Mutating a minibinder against a TPR-repeat lipoprotein

The binder covers a surface of helices and loops, with aromatic side chains and lysines, on a PEP-CTERM system TPR-repeat lipoprotein from Alphaproteobacteria.

Target sequence, possibly a single domain: MSYGALTLLFDHQFEKALDWAERARDVPNCQYWATAHAVVALANLGRDKDLAKMVHNLMVEEPKFSRSFAKKKLFYLKRDDQMELYLAGLAKAGIPA

Starting binder, 71 residues: SPDENLINFSIEMGVQRIESAGKNASEAKQERAENRAERAFRRAEKTSKSAEEVFRRVMRDTRKIIREILA

Here is the predicted structure of the unmutated complex.
Amino acid sequence: MSYGALTLLFDHQFEKALDWAERARDVPNCQYWATAHAVVALANLGRDKDLAKMVHNLMVEEPKFSRSFAKKKLFYLKRDDQMELYLAGLAKAGIPA
Amino acid sequence: SPDENLINFSIEMGVQRIESAGKNASEAKQERAENRAERAFRRAEKTSKSAEEVFRRVMRDTRKIIREILA
Repeated sequence: MSYGALTLLFDHQFEKALDWAERARDVPNCQYWATAHAVVALANLGRDKDLAKMVHNLMVEEPKFSRSFAKKKLFYLKRDDQMELYLAGLAKAGIPA
Repeated sequence: SPDENLINFSIEMGVQRIESAGKNASEAKQERAENRAERAFRRAEKTSKSAEEVFRRVMRDTRKIIREILA
């Protein structure tokens, strides 16, 4: 059963999550969520050069993106540690509040 | 857990499809659709007997909401 980039992020499989997210970015519509997942993965991997490039892509694709925007849209994350991991990755990447 | 992962995947797909369908609608219509989706998906998760049932209900409700957005 296929799980997606978020599942891999919360399983701490950041390299696999990045690979999934990069493949998903080629699909039209809501591309910026794939880019956002890649940002969180890259932040956790400590790949700062790649992270900066992906953050740029994210902000071009959805200029309104912010940590508060993400928190509202990701209402379905049931565990506080899942939300905390995601938002911490975005914060490390420099995504605005 | 595998069940939690399937549920999260199902809801993520539904939310993203609805957001995509609503991009050309008014902001008010988008907001109503997204709020409706949130309520429907939380209800599916709370009342379903299995993750597979959540998946089926989420997909059904997603299609219904998209149809109303595009109507």

All structures and outcomes here come from computer prediction, not from experiment. Each variant is made from, and compared with, the working design, meaning the best so far. Mutations always refer to the binder.

Q: What does Q16F, in helix 1, do?

A: Predicted affinity decreases. Gln16 lies against target Cys30 and Trp33, whereas the phenylalanine variant cannot be placed reliably. The ring may be too bulky here.

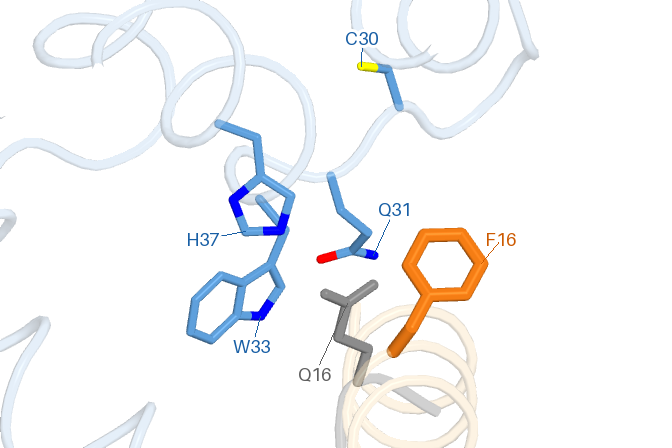
Q16F near target Cys30, Trp33 and His37, with the old side chain gray, the new one orange and target residues blue. Here and below, any dashes link polar atoms that lie close in one sampled model; the discussion ignores those that don't recur across predictions.

Q: How does E19M, one turn along, fare?

A: It lowers predicted affinity. Glu19 touches target Cys30 and hydrogen-bonds to Tyr32 and Trp33. Methionine is poor at such bonds, which may be why no dependable binding arrangement emerges.

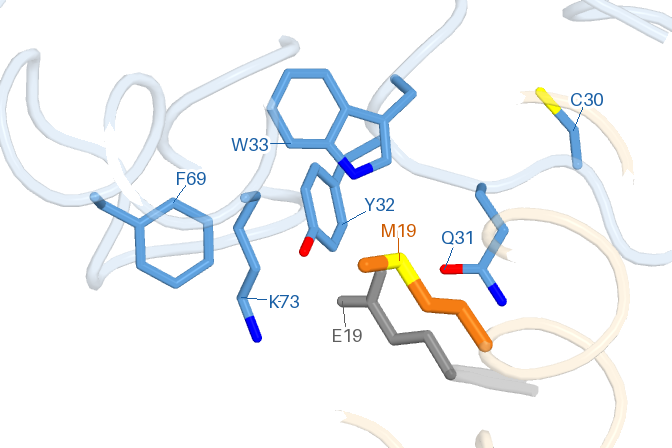
E19M near target Cys30, Tyr32, Trp33 and Lys73.

Q: What follows from R42F, in helix 2?

A: Predicted affinity hardly moves. Arg42 rests against target Phe75, while phenylalanine meets target Lys78 instead, and binder Glu19 leaves target Cys30. The changes may offset each other.

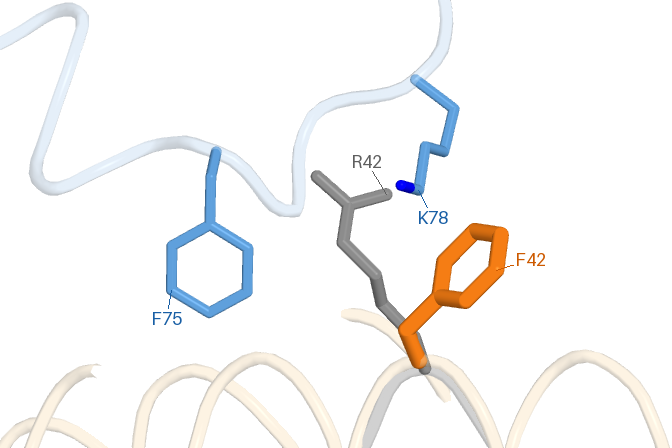
R42F with target Phe75 and Lys78.

Q: What about N5A, early in helix 1?

A: Predicted affinity increases, so N5A joins the working design. Alanine keeps asparagine's contact with target Tyr3, and binder Leu6 now reaches that ring too. Alanine's stronger preference for helices may help.

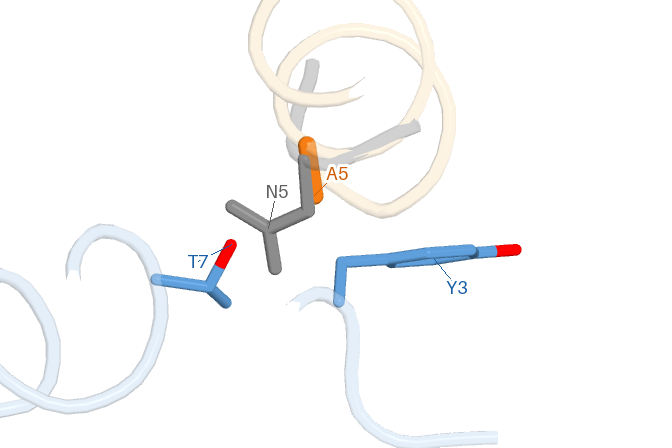
N5A with target Tyr3 and Thr7.

Q: How do L6V in helix 1 and E38F in helix 2 fare together?

A: The pair decreases predicted affinity. The shorter valine loses Leu6's contact with target Tyr3. Phe38 touches target Phe75, as the glutamate does, but binder Ile11 and Arg42 lose that ring. Either mutation could be responsible.

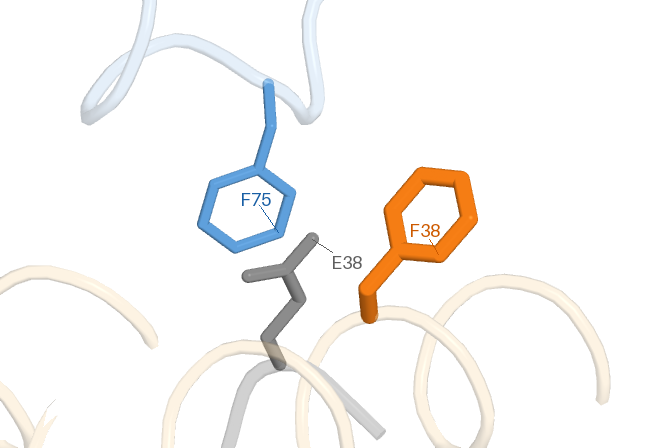
E38F with target Phe75.

Q: What does E19Q do?

A: Predicted affinity increases greatly, and E19Q is kept. Glutamine retains the hydrogen bond to target Trp33, gives up Cys30 and Tyr32, and trades a salt bridge with Lys73 for packing and a hydrogen bond to its backbone. Unlike glutamate or methionine, an amide can both donate and accept hydrogen bonds, which plausibly suits this site.

The binder also shifts. Its Phe9, Val15 and Gln16 gain contacts with target Gly4, Tyr76 and His37, respectively, while its Glu4, Leu6 and Ile11 lose target Arg79, Tyr3 and Phe75.

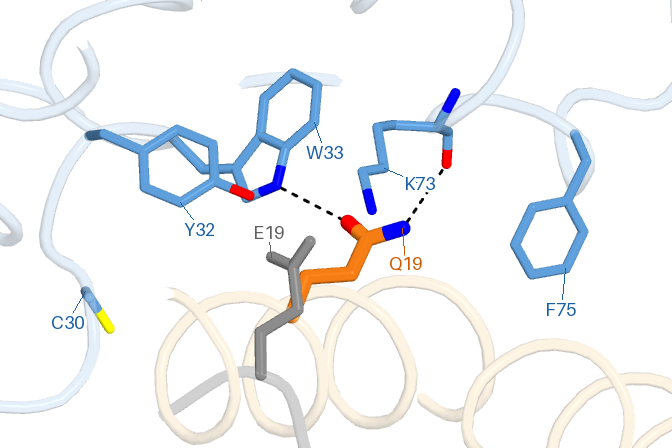
E19Q with target Cys30, Tyr32, Trp33 and Lys73.

Q: What comes of pairing V15F in helix 1 with N35A in helix 2?

A: Predicted affinity increases, and both are carried forward. Like valine, Phe15 lies against target Phe75 and Tyr76, but offers them a broader, aromatic surface. Binder Ser20 and Ala21 gain target Cys30 and Asn29, respectively. Residue 35 has no lasting target contact either way, though alanine may steady its helix, so the credit cannot be divided.

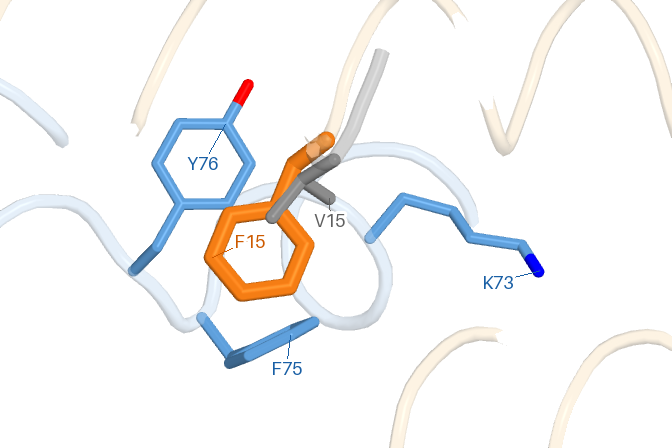
V15F with target Lys73, Phe75 and Tyr76.

Q: How about L6F with E45R, in helix 2?

A: Predicted affinity decreases sharply. Glu45 forms a salt bridge with target Lys78, which the like-charged arginine only grazes. Leu6 is by now clear of the target, and phenylalanine just brushes its Met1. Binder Asn8 loses its hydrogen bond to Lys78, and binder Ser20 and Ala21 lose their new contacts, though Ser20 gains a bond to the target's Asn29 backbone. This variant cannot separate the two mutations.

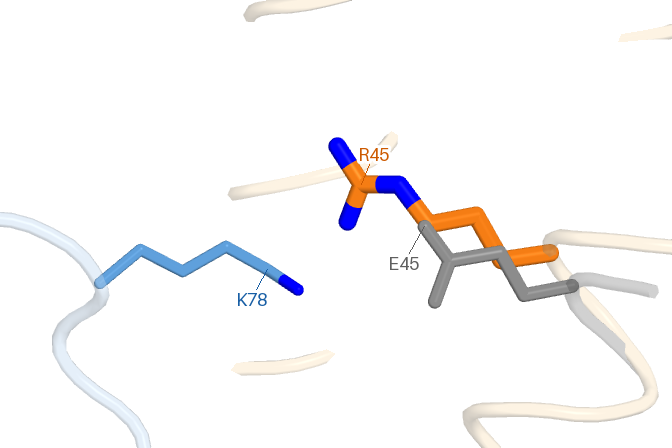
E45R with target Lys78.

Q: What is the effect of R42K?

A: A decrease in predicted affinity, although the charge is conserved. In the present working design, neither side chain holds a target contact, so the contacts leave this unexplained.

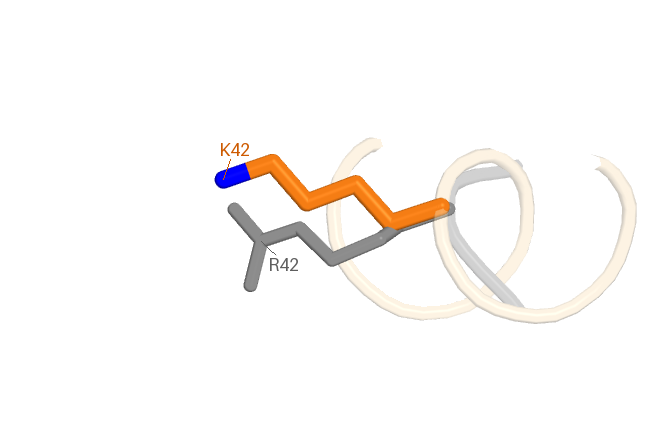
R42K, with no target residue close enough to draw.

Q: What happens with A5P?

A: Predicted affinity is essentially unchanged, and alanine stays. Proline loses the contact with target Tyr3, suggesting that it contributes little by itself. Helices often tolerate proline near their start.

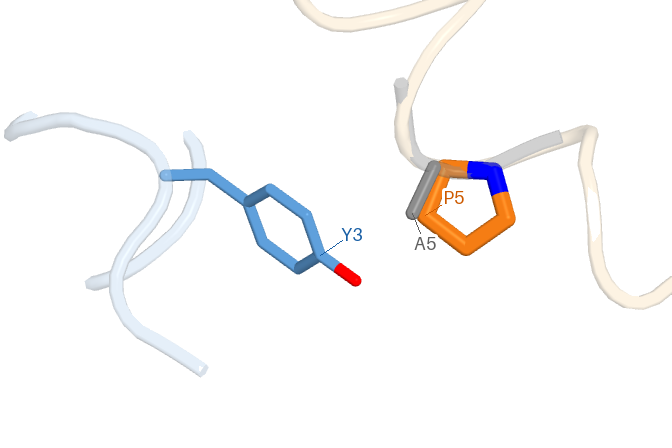
A5P with target Tyr3.

Q: What does G14N, midway along helix 1, do?

A: It decreases predicted affinity. Neither residue maintains a target contact, yet binder Ser20 and Ala21 come away from the target's Asn29–Cys30 loop. An added side chain may disturb how the helix sits.

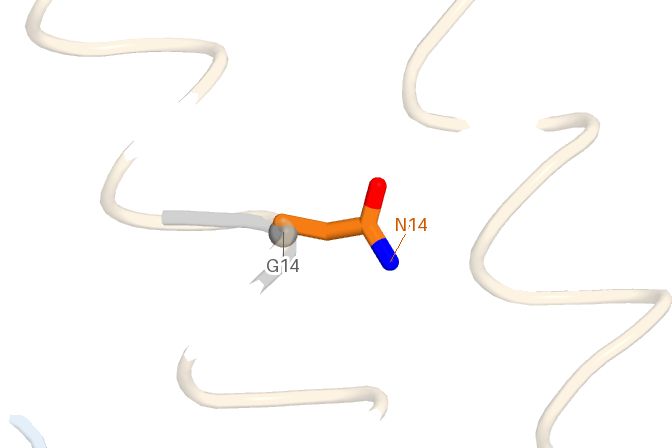
G14N, with no target residue close enough to draw.

Q: How does E45R fare alone?

A: Predicted affinity drops steeply. Both the salt bridge to target Lys78 and binder Asn8's hydrogen bond to it disappear. Reversing the charge beside a lysine is the likely cause, and could suffice to explain the earlier result with L6F.

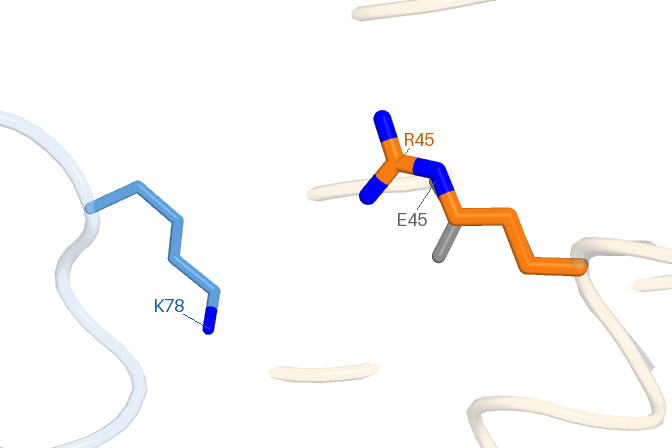
E45R on its own, with target Lys78.

Q: What about A21P, at the end of helix 1?

A: There is a large decrease in predicted affinity. Alanine touches target Asn29, while proline meets Gln31 and Tyr32. Binder Lys23 loses target Tyr32 and Glu61, and binder Gln30 loses its hydrogen bond to target Lys73. Proline's rigid backbone probably distorts the turn into helix 2.

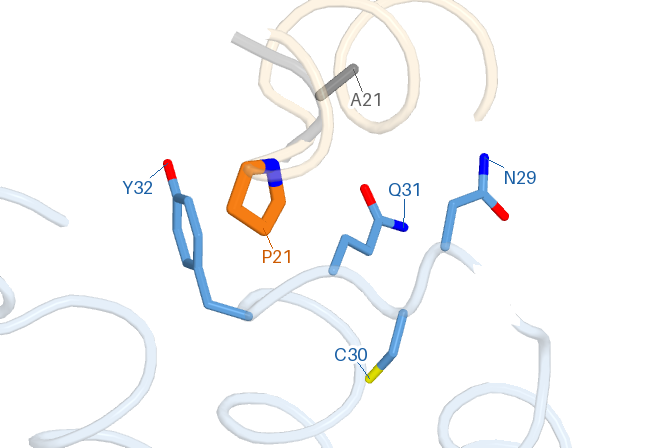
A21P with target Asn29, Cys30, Gln31 and Tyr32.

Q: What results from Q19Y?

A: Predicted affinity decreases heavily. Gln19 hydrogen-bonds to target Trp33 and the Lys73 backbone, but with tyrosine the binder's placement becomes uncertain. A large, stiff ring presumably cannot reproduce those bonds.

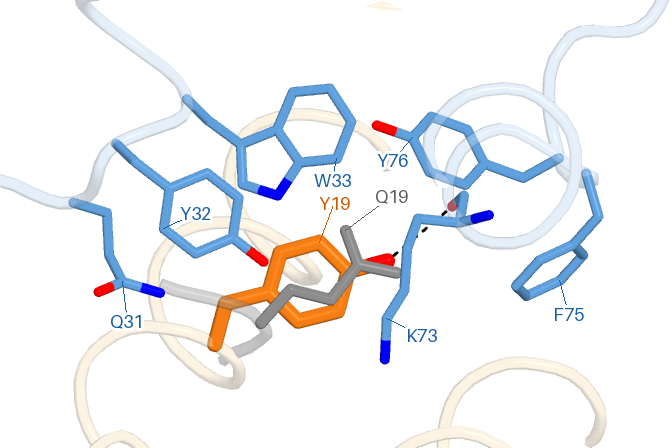
Q19Y near target Tyr32, Trp33, Lys73 and Phe75.

Q: How do A5M and Q16N fare together?

A: They reduce predicted affinity. Methionine exchanges alanine's contact with target Tyr3 for a glancing one with Thr7. Asn16 keeps glutamine's contact with target Trp33 and hydrogen bond to His37, and adds a bond to Tyr76. These contacts do not clearly explain the decrease, and neither mutation is tested alone.

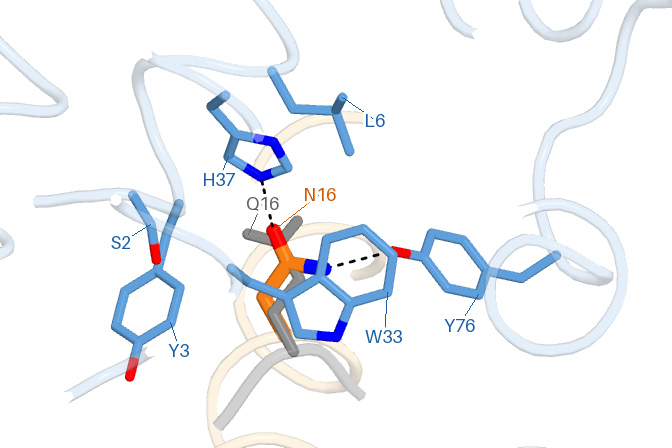
Q16N with target Trp33, His37 and Tyr76.

Q: What does D61A, in helix 3, do?

A: Predicted affinity stays about level, and the mutation is not kept. Neither aspartate nor alanine engages the target here, which fits the result.

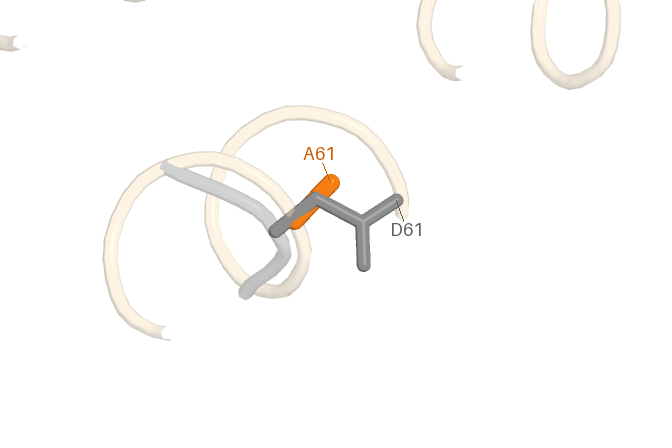
D61A, with no target residue close enough to draw.

Q: What happens when L6F accompanies G14N?

A: Predicted affinity decreases greatly. Phe6 reaches target Tyr3, which leucine no longer does, and Asn14 stays out of contact. Binder Ser20 and Ala21 again lose target Cys30 and Asn29. The decrease exceeds that of G14N alone, suggesting that L6F adds a cost here despite its new contact.

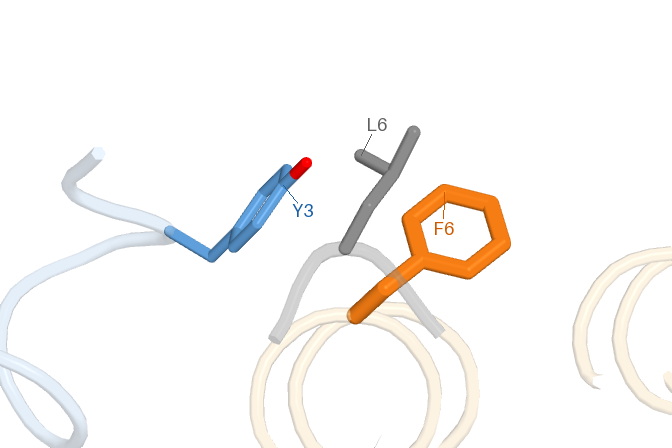
L6F with target Tyr3.

Q: What about K23Y, in the loop after helix 1?

A: A steep fall in predicted affinity follows. Tyrosine keeps lysine's contact with target Tyr32 and hydrogen bond to the Glu61 backbone, and adds Gln31. However, binder Phe9, Gln16 and Ser20 lose target Gly4, Trp33 and Asn29, respectively, with Gln16 touching target Leu6 instead. The ring may nudge helix 1 out of place, and losing a positive charge near target Glu61 and Glu62 may also matter.

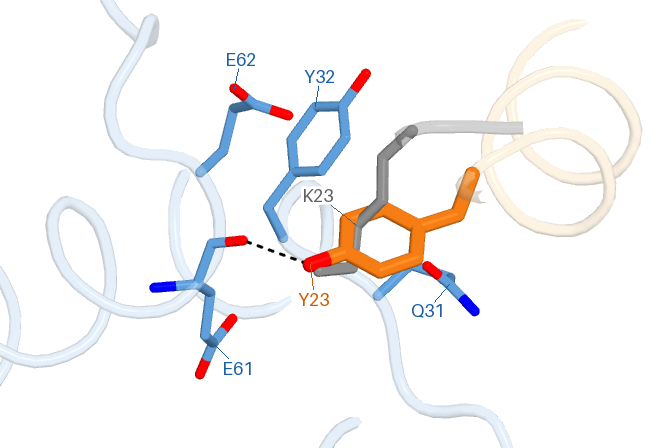
K23Y with target Gln31, Tyr32, Glu61 and Glu62.

The best design overall carries N5A, V15F, E19Q and N35A. Its predicted affinity is far above that of the starting binder, and its interface is modelled with confidence.

Final sequence: SPDEALINFSIEMGFQRIQSAGKNASEAKQERAEARAERAFRRAEKTSKSAEEVFRRVMRDTRKIIREILA

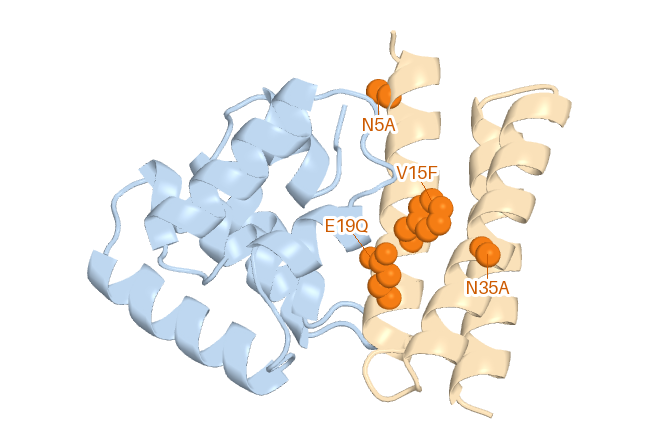
The final complex, with the target pale blue, the binder pale orange and side chains that differ from the start as orange spheres.

For this target, the predictions favor an interface built mainly on helix 1. They prefer glutamine at binder position 19, bonding to target Trp33 and the Lys73 backbone, and at 16, beside target Trp33 and His37. Phe15 appears to suit target Phe75 and Tyr76, though it is tested only with N35A. Position 5 does well with alanine or proline.

Beyond that helix, they favor Lys23 by target Tyr32 and Glu61, arginine over lysine at 42, and acidic Glu45 facing target Lys78. Binder Glu27 and Glu34 form further, untested salt bridges with target Lys72 and Lys73.

The predictions argue against the aromatic rings tried at binder positions 16, 19 and 23, methionine at 19, asparagine at 14, proline at 21 and arginine at 45. They also suggest that a new contact is worth little when established ones are lost elsewhere.